User: The transcriptional repressor NrdR offers a mostly helical surface where hydrophobic side chains lie among charged ones and loop backbone. How can a binder cover the oily parts while satisfying the polar groups beside them?

The target sequence is: MKCPRCSHEQDKVLESRQNRDSTTIRRRRECLNCGYRFTSYEKIEEKPIIVIKKNGSQQPFDIKKVERGILTCTDKLKINHEDIEKILQRIEDNVREIARNKKVVKSTEIGEETLKQLYTLSPVAYVRFASVYRAFDDLDMFIEEIEHIANQVKNS

The starting minibinder, of 88 residues, is: DDDDEEFLEEIFEEIDEIFEEATELRKKIREYMKELKKAEDEGDEEEKKKLKKKIRKARKELRKLMRRFRRVQKKIRGRKEYIFDKFI

Co-folded model of the target and the binder:
């Protein structure tokens, strides 16, 4: 690698260590020209999951955005933080499965997965999120859908 | 944004109230419908008339809640794209 001090491109590796999950290799190097010691990192290149928004714009998938939405919809509800973390993990896992090898997912698919998981957490949180995310004009149909989902959860 | 959070708090409180009230009214209508069927089987015309009136009034109240819900949705519509983008 190019020496940061003298720009010589030849070095020797003194030491290599992996991080705890083996995703990064830290290498200690010494320049063969000037003896300057420096550190380099190697990572396996991995494509981010890209979210396609309703307007066609693209953004990297960020589970922290979903977390903020869930925390907003669960505000002042007595919901265990451990249960919130569990549904966040399920949402992330399911989004990865939807994206598969293409590494692409629609924002609507993330929204539908979030709604499904919110209902298992709190029907009130589901109603709050759905009222913002979906366009419901018929209150009776909205209540019927929630009651229907509640029956399915109990029979599971 | 703090203004968005205050807006959502007010909206969620109103939605919670609408949902609770609508659920209770739907439960009452289901109970009245069961009593109406019993009154029809017994031929009690006076009770049938009273129950039909109660059901009509409860359904009228549900329609008021439906209009209130549409007004809440209209308030959200002006910010919906912006708010949704924050969650997803």

Model: That depends on matching each side chain to its surroundings, which we can follow by comparing each trial with the current lead. Every structure and effect on binding described here is computed, not measured.

User: Binder Phe87, in helix 3, rests against target Gly69, Thr72 and Phe129, and its backbone hydrogen-bonds to that of Val66. Does Phe87→Met weaken the interaction?

Model: No, the predicted interaction is essentially unaffected. Methionine keeps only target Gly69 and Phe129, apparently enough hydrophobic contact to stand in for the ring. The lead keeps Phe87.

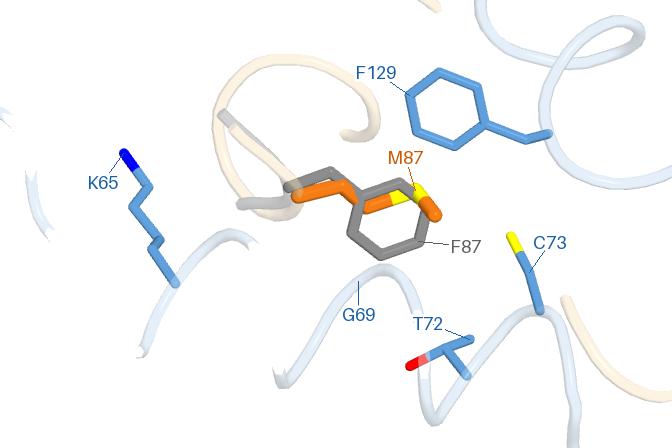
Phe87→Met near target Gly69, Thr72 and Phe129, with the old side chain gray, the new one orange and target residues blue. Here and below, any dashes link polar atoms that lie close in one sampled model; a bond that most other predictions lack is treated as absent in the text.

User: Binder Asp16, in helix 1, forms a salt bridge with target Arg128. Would Asp16→Ser bind any differently?

Model: No, essentially no differently in the prediction. Serine hydrogen-bonds to the same arginine, so a neutral polar partner seems sufficient. Asp16 stays.

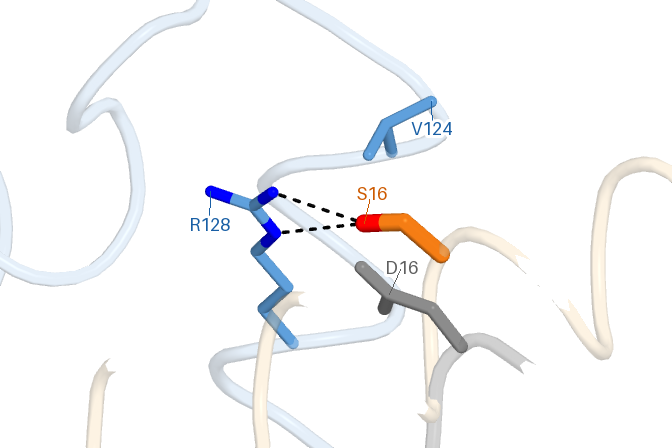
Asp16→Ser beside target Val124 and Arg128.

User: Binder Glu31, in helix 1, has no lasting contact with the target. Does Glu31→Met make the association less stable?

Model: No, computed stability is about the same. Methionine does not engage the target either, which probably explains why, and it is not kept.

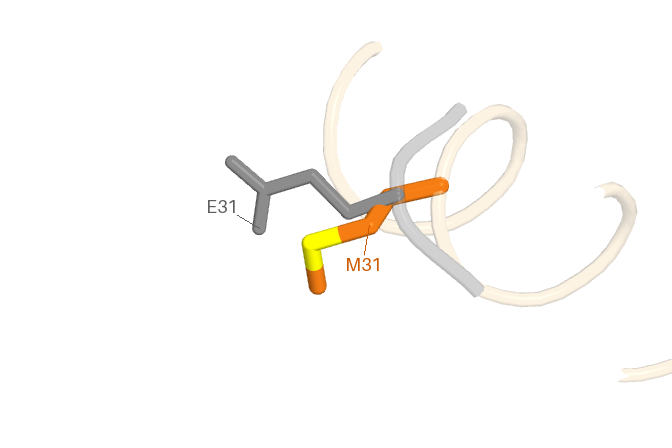
Glu31→Met, with no target residue near enough to draw.

User: In binder helix 1, Phe12 lies against target Thr72, Cys73, Arg128 and Val132, while Glu13 grazes target Lys76. Does Phe12→Gly/Glu13→Lys weaken the interaction?

Model: Yes, it greatly weakens the predicted interaction, and the pair is dropped. The binder can no longer be placed reliably. Glycine removes a large hydrophobic surface and may loosen the helix, while lysine may repel target Lys76, but their effects cannot be separated.

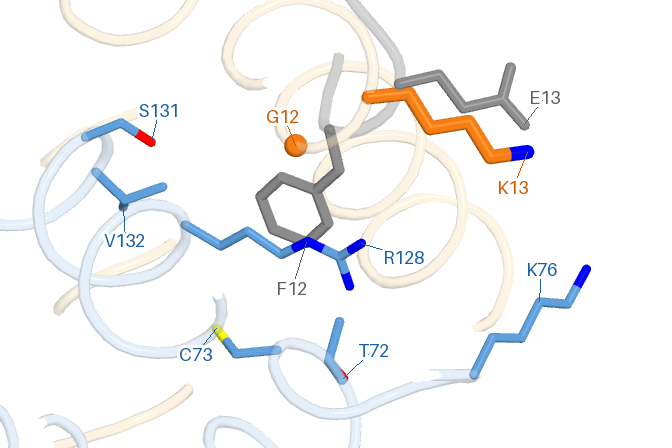
Phe12→Gly/Glu13→Lys near target Thr72, Cys73, Lys76, Arg128 and Val132.

User: Binder Lys80, in helix 3, hydrogen-bonds to the backbone of target Arg134. Would Lys80→Ile change binding?

Model: Yes, it is predicted to bind more weakly, so Lys80 stays. The binder's placement becomes uncertain, but a plausible cause is that isoleucine's side chain cannot donate a hydrogen bond.

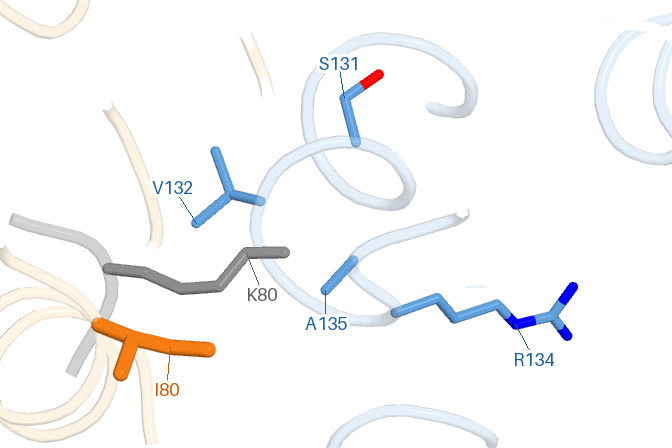
Lys80→Ile near target Val132, Arg134 and Ala135.

User: Binder Glu9, in helix 1, pairs with target Lys76 but also sits near the like-charged Asp75. Does Glu9→Asn destabilize the association?

Model: No, modelled stability hardly moves, and the lead is unchanged. Asparagine only brushes target Asp75. Losing attraction and repulsion together may roughly cancel out.

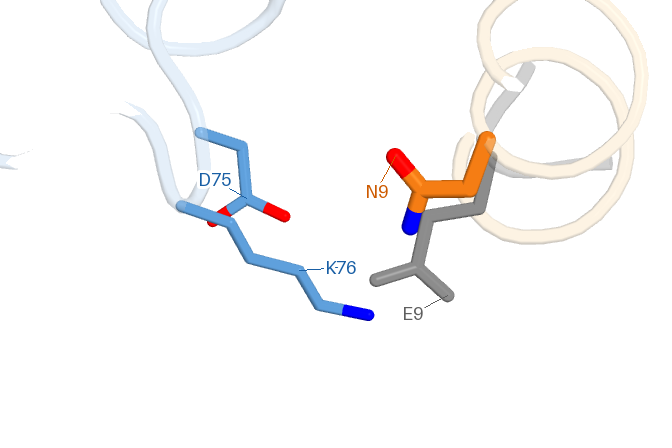
Glu9→Asn beside target Asp75 and Lys76.

User: Binder Gln73, in helix 2, hydrogen-bonds to the backbone of target Ser131, while binder Glu81, in helix 3, has no regular target partner. Does Gln73→Leu/Glu81→Pro weaken the interaction?

Model: Yes, the computed interaction weakens, and neither is kept. Leucine meets target Phe136 but gives up the hydrogen bond. Proline stays clear of the target, and binder Phe87 loses its backbone bond to target Val66. The lost polar contact, distortion of helix 3 by proline, or both could be responsible.

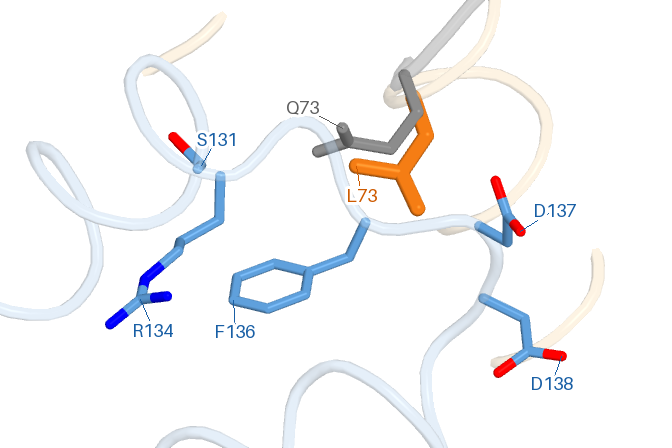
Gln73→Leu near target Ser131 and Phe136.

User: Binder Phe69, in helix 2, nestles among target Phe136, Leu139 and Phe142. Would Phe69→Tyr bind any differently?

Model: Yes, more strongly in the prediction, and it becomes the current lead. Tyrosine keeps those contacts, reaches target Asp137 and Asp138, and hydrogen-bonds to the Phe136 backbone. A ring tipped with a hydroxyl seems to suit a hydrophobic patch edged by loop backbone.

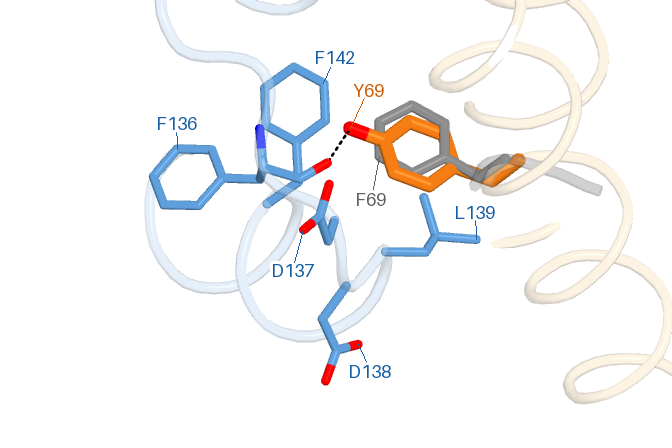
Phe69→Tyr among target Phe136, Asp137, Asp138, Leu139 and Phe142.

User: In this lead, binder Glu9 still pairs with target Lys76. Does Glu9→Gly make the association less stable?

Model: No, expected stability is about the same. Glycine makes no persistent contact, suggesting that the salt bridge contributes little overall. Glu9 remains.

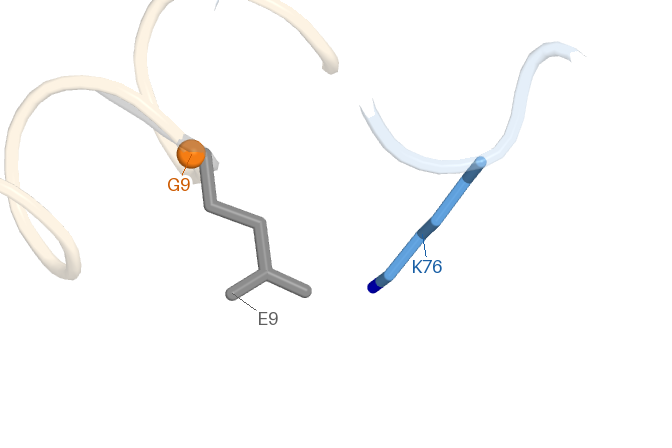
Glu9→Gly beside target Lys76.

User: Glu9→Asp/Tyr69→Val alters both that salt bridge and the binder ring lying against target Phe136 to Leu139 and Phe142. Does it weaken the interaction?

Model: Yes, the predicted interaction is far weaker, and the pair is discarded. Aspartate loses the bridge and sits near target Asp75, valine retains only target Phe136, and the binder shifts position. Since position 9 tolerates other changes, losing the ring is the likelier cause, though charge repulsion may contribute.

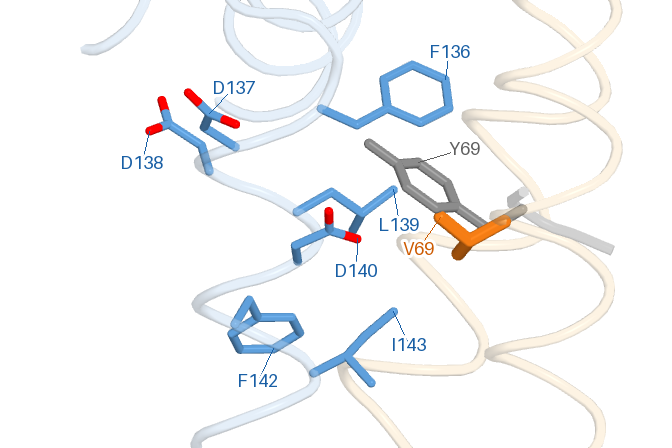
Tyr69→Val near target Phe136, Leu139 and Phe142.

User: Binder Ile15, in helix 1, presses against target Ser131, which binder Ile76, in helix 2, just reaches. Would Ile15→Leu/Ile76→Met change binding?

Model: Yes, modelled binding is weaker, so both isoleucines stay. Leucine draws back from target Ser131 while methionine settles against it. That exchange does not clearly explain the loss, and neither mutation can be blamed alone.

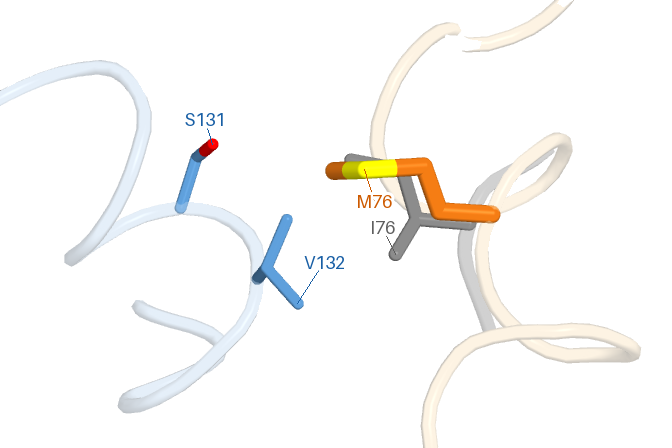
Ile76→Met beside target Ser131 and Val132.

User: Binder Glu9 has its bridge to target Lys76, and binder Leu65, in helix 2, skims target Leu139. Does Glu9→Ile/Leu65→His destabilize the association?

Model: No, computed stability is much the same, and the lead stands. Isoleucine leans on target Asp75, and histidine is as marginal as leucine. Both positions appear peripheral.

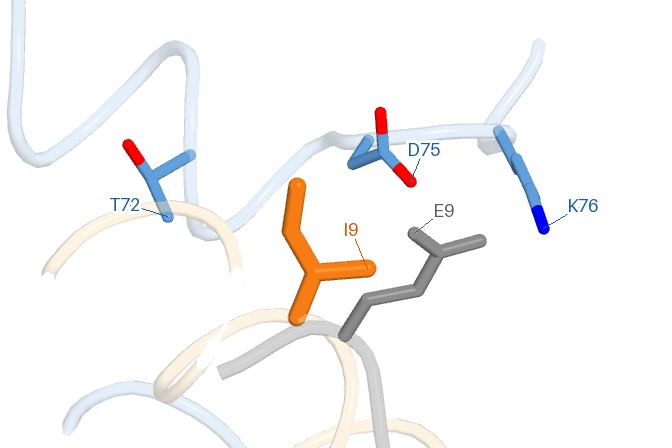
Glu9→Ile near target Thr72, Asp75 and Lys76.

User: In the current lead, binder Lys80 rests on target Ala135. Does Lys80→Arg weaken the interaction?

Model: No, the predicted interaction tightens, and arginine is carried forward. It contacts target Val132 as well as Ala135 and hydrogen-bonds to the Val132 backbone. Its broad guanidinium group probably reaches backbone carbonyls better than lysine does, which also fits isoleucine's poor showing.

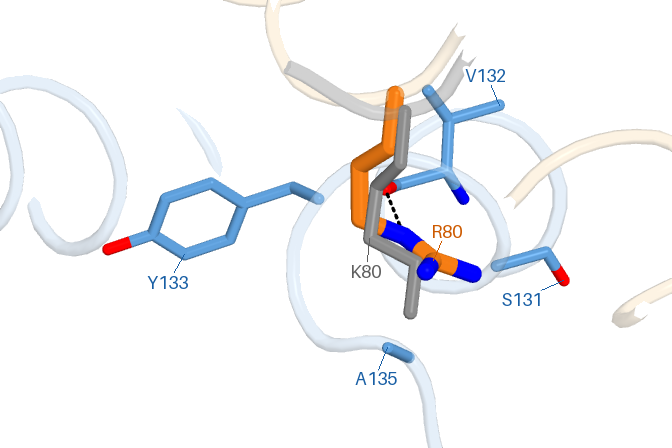
Lys80→Arg near target Ser131, Val132 and Ala135.

User: Binder Arg26, in helix 1, forms salt bridges with target Asp140 and Glu144 and touches Ile143. Binder Phe87 now lies against target Arg68, Gly69 and Thr72, with its backbone bonded to Val66. Would Arg26→Met/Phe87→Trp bind any differently?

Model: Yes, it is predicted to bind more strongly, and both mutations join the lead. Methionine trades the salt bridges for packing along target Ile143, Ile146 and Glu147. Tryptophan keeps the backbone bond and spans target Gly69, Thr72, Cys73, Phe129 and Val132. Binder Ile18 and Ala22 also switch from target Leu139 to Phe142. Better hydrophobic coverage is a reasonable explanation, but neither mutation is tested alone.

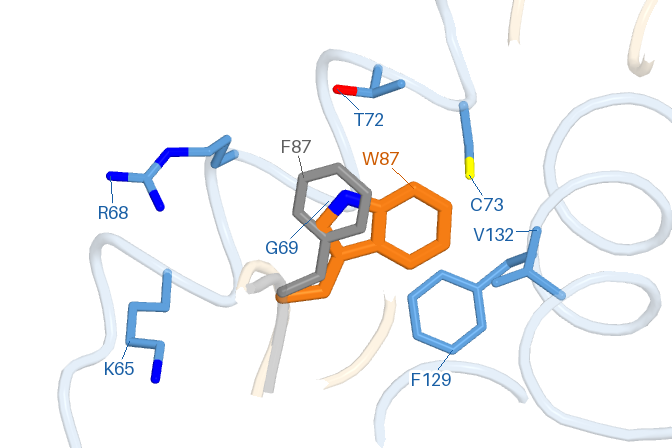
Phe87→Trp among target Gly69, Thr72, Cys73, Phe129 and Val132.

User: Binder Leu62, in helix 2, contacts target Ile143. Does Leu62→Phe make the association less stable?

Model: Yes, the modelled association becomes less stable, so leucine stays. The ring adds target Leu139 and Asp140, but binder helix 1 loses contacts with target Phe142 and Ile149. The extra bulk may disturb neighboring packing.

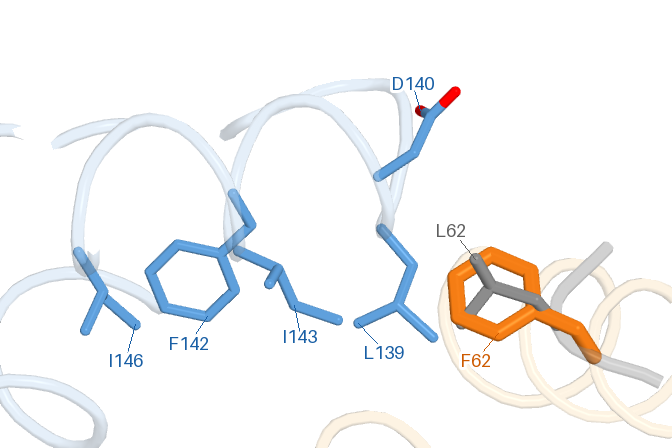
Leu62→Phe near target Leu139, Asp140 and Ile143.

User: Binder Ile76 now lightly touches target Ser131 and Val132. Does Ile76→Lys weaken the interaction?

Model: Yes, it weakens the computed interaction and is not kept. Lysine finds no lasting partner, and binder Tyr69 and Arg70 lose the hydrogen bonds they make in this lead to target Ser131 and Asp137, respectively. A charge may fit poorly here and unsettle helix 2.

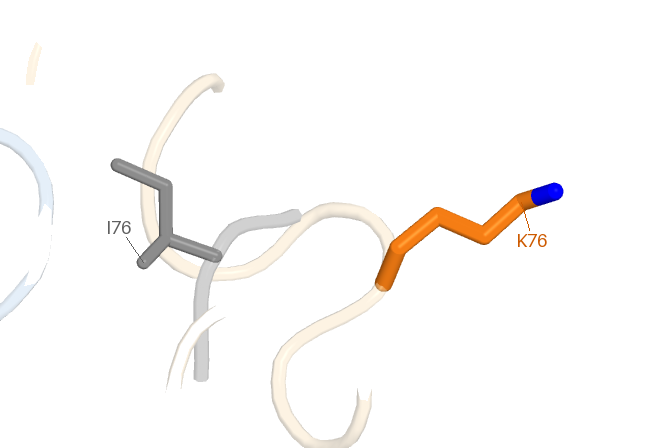
Ile76→Lys, with the old binder laid onto the new pose and no target residue near enough to draw.

User: Binder Ala22, in helix 1, sits against target Phe142 and Ile146. Would Ala22→Gly change binding?

Model: No, predicted binding is essentially unchanged. Glycine only grazes target Ile146, but binder Leu65 now meets target Phe142, perhaps compensating. Ala22 remains.

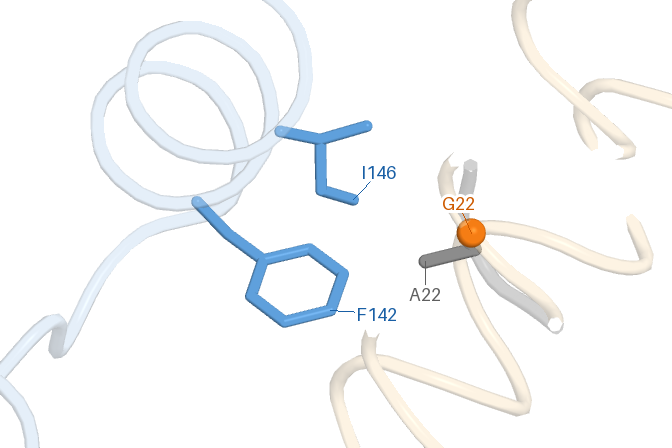
Ala22→Gly beside target Phe142 and Ile146.

User: Which design comes out best overall?

Model: The one carrying Arg26→Met/Phe69→Tyr/Lys80→Arg/Phe87→Trp. It is predicted to bind far more strongly than the start, with a confidently modelled interface.

Its sequence is: DDDDEEFLEEIFEEIDEIFEEATELMKKIREYMKELKKAEDEGDEEEKKKLKKKIRKARKELRKLMRRYRRVQKKIRGRREYIFDKWI

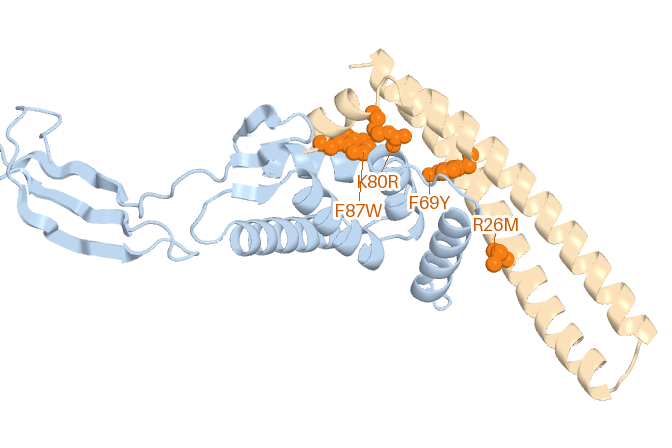
The final complex, with the target pale blue, the binder pale orange and side chains that differ from the start as orange spheres.

User: What does this target want from a binder?

Model: The predictions favor aromatic packing combined with hydrogen bonds to the target's backbone. The clearest preferences are tyrosine at binder position 69, against target Phe136 and Phe142, and arginine at binder position 80, which ends up bonding to the backbone of target Ser131, Val132 and Arg134. Binder Met26, on target Ile143 and Ile146, and binder Trp87, by target Cys73 and Phe129, are favored as a pair. Binder Phe12 and Gln73 look worth preserving, though that evidence also comes from paired mutations.

Binder positions 9, 16, 22, 31 and 65 tolerate the substitutions tried. The predictions disfavor isoleucine at 80, a bulky ring at 62, lysine at 76, and combinations that strip the ring from 12 or 69 or put proline at 81.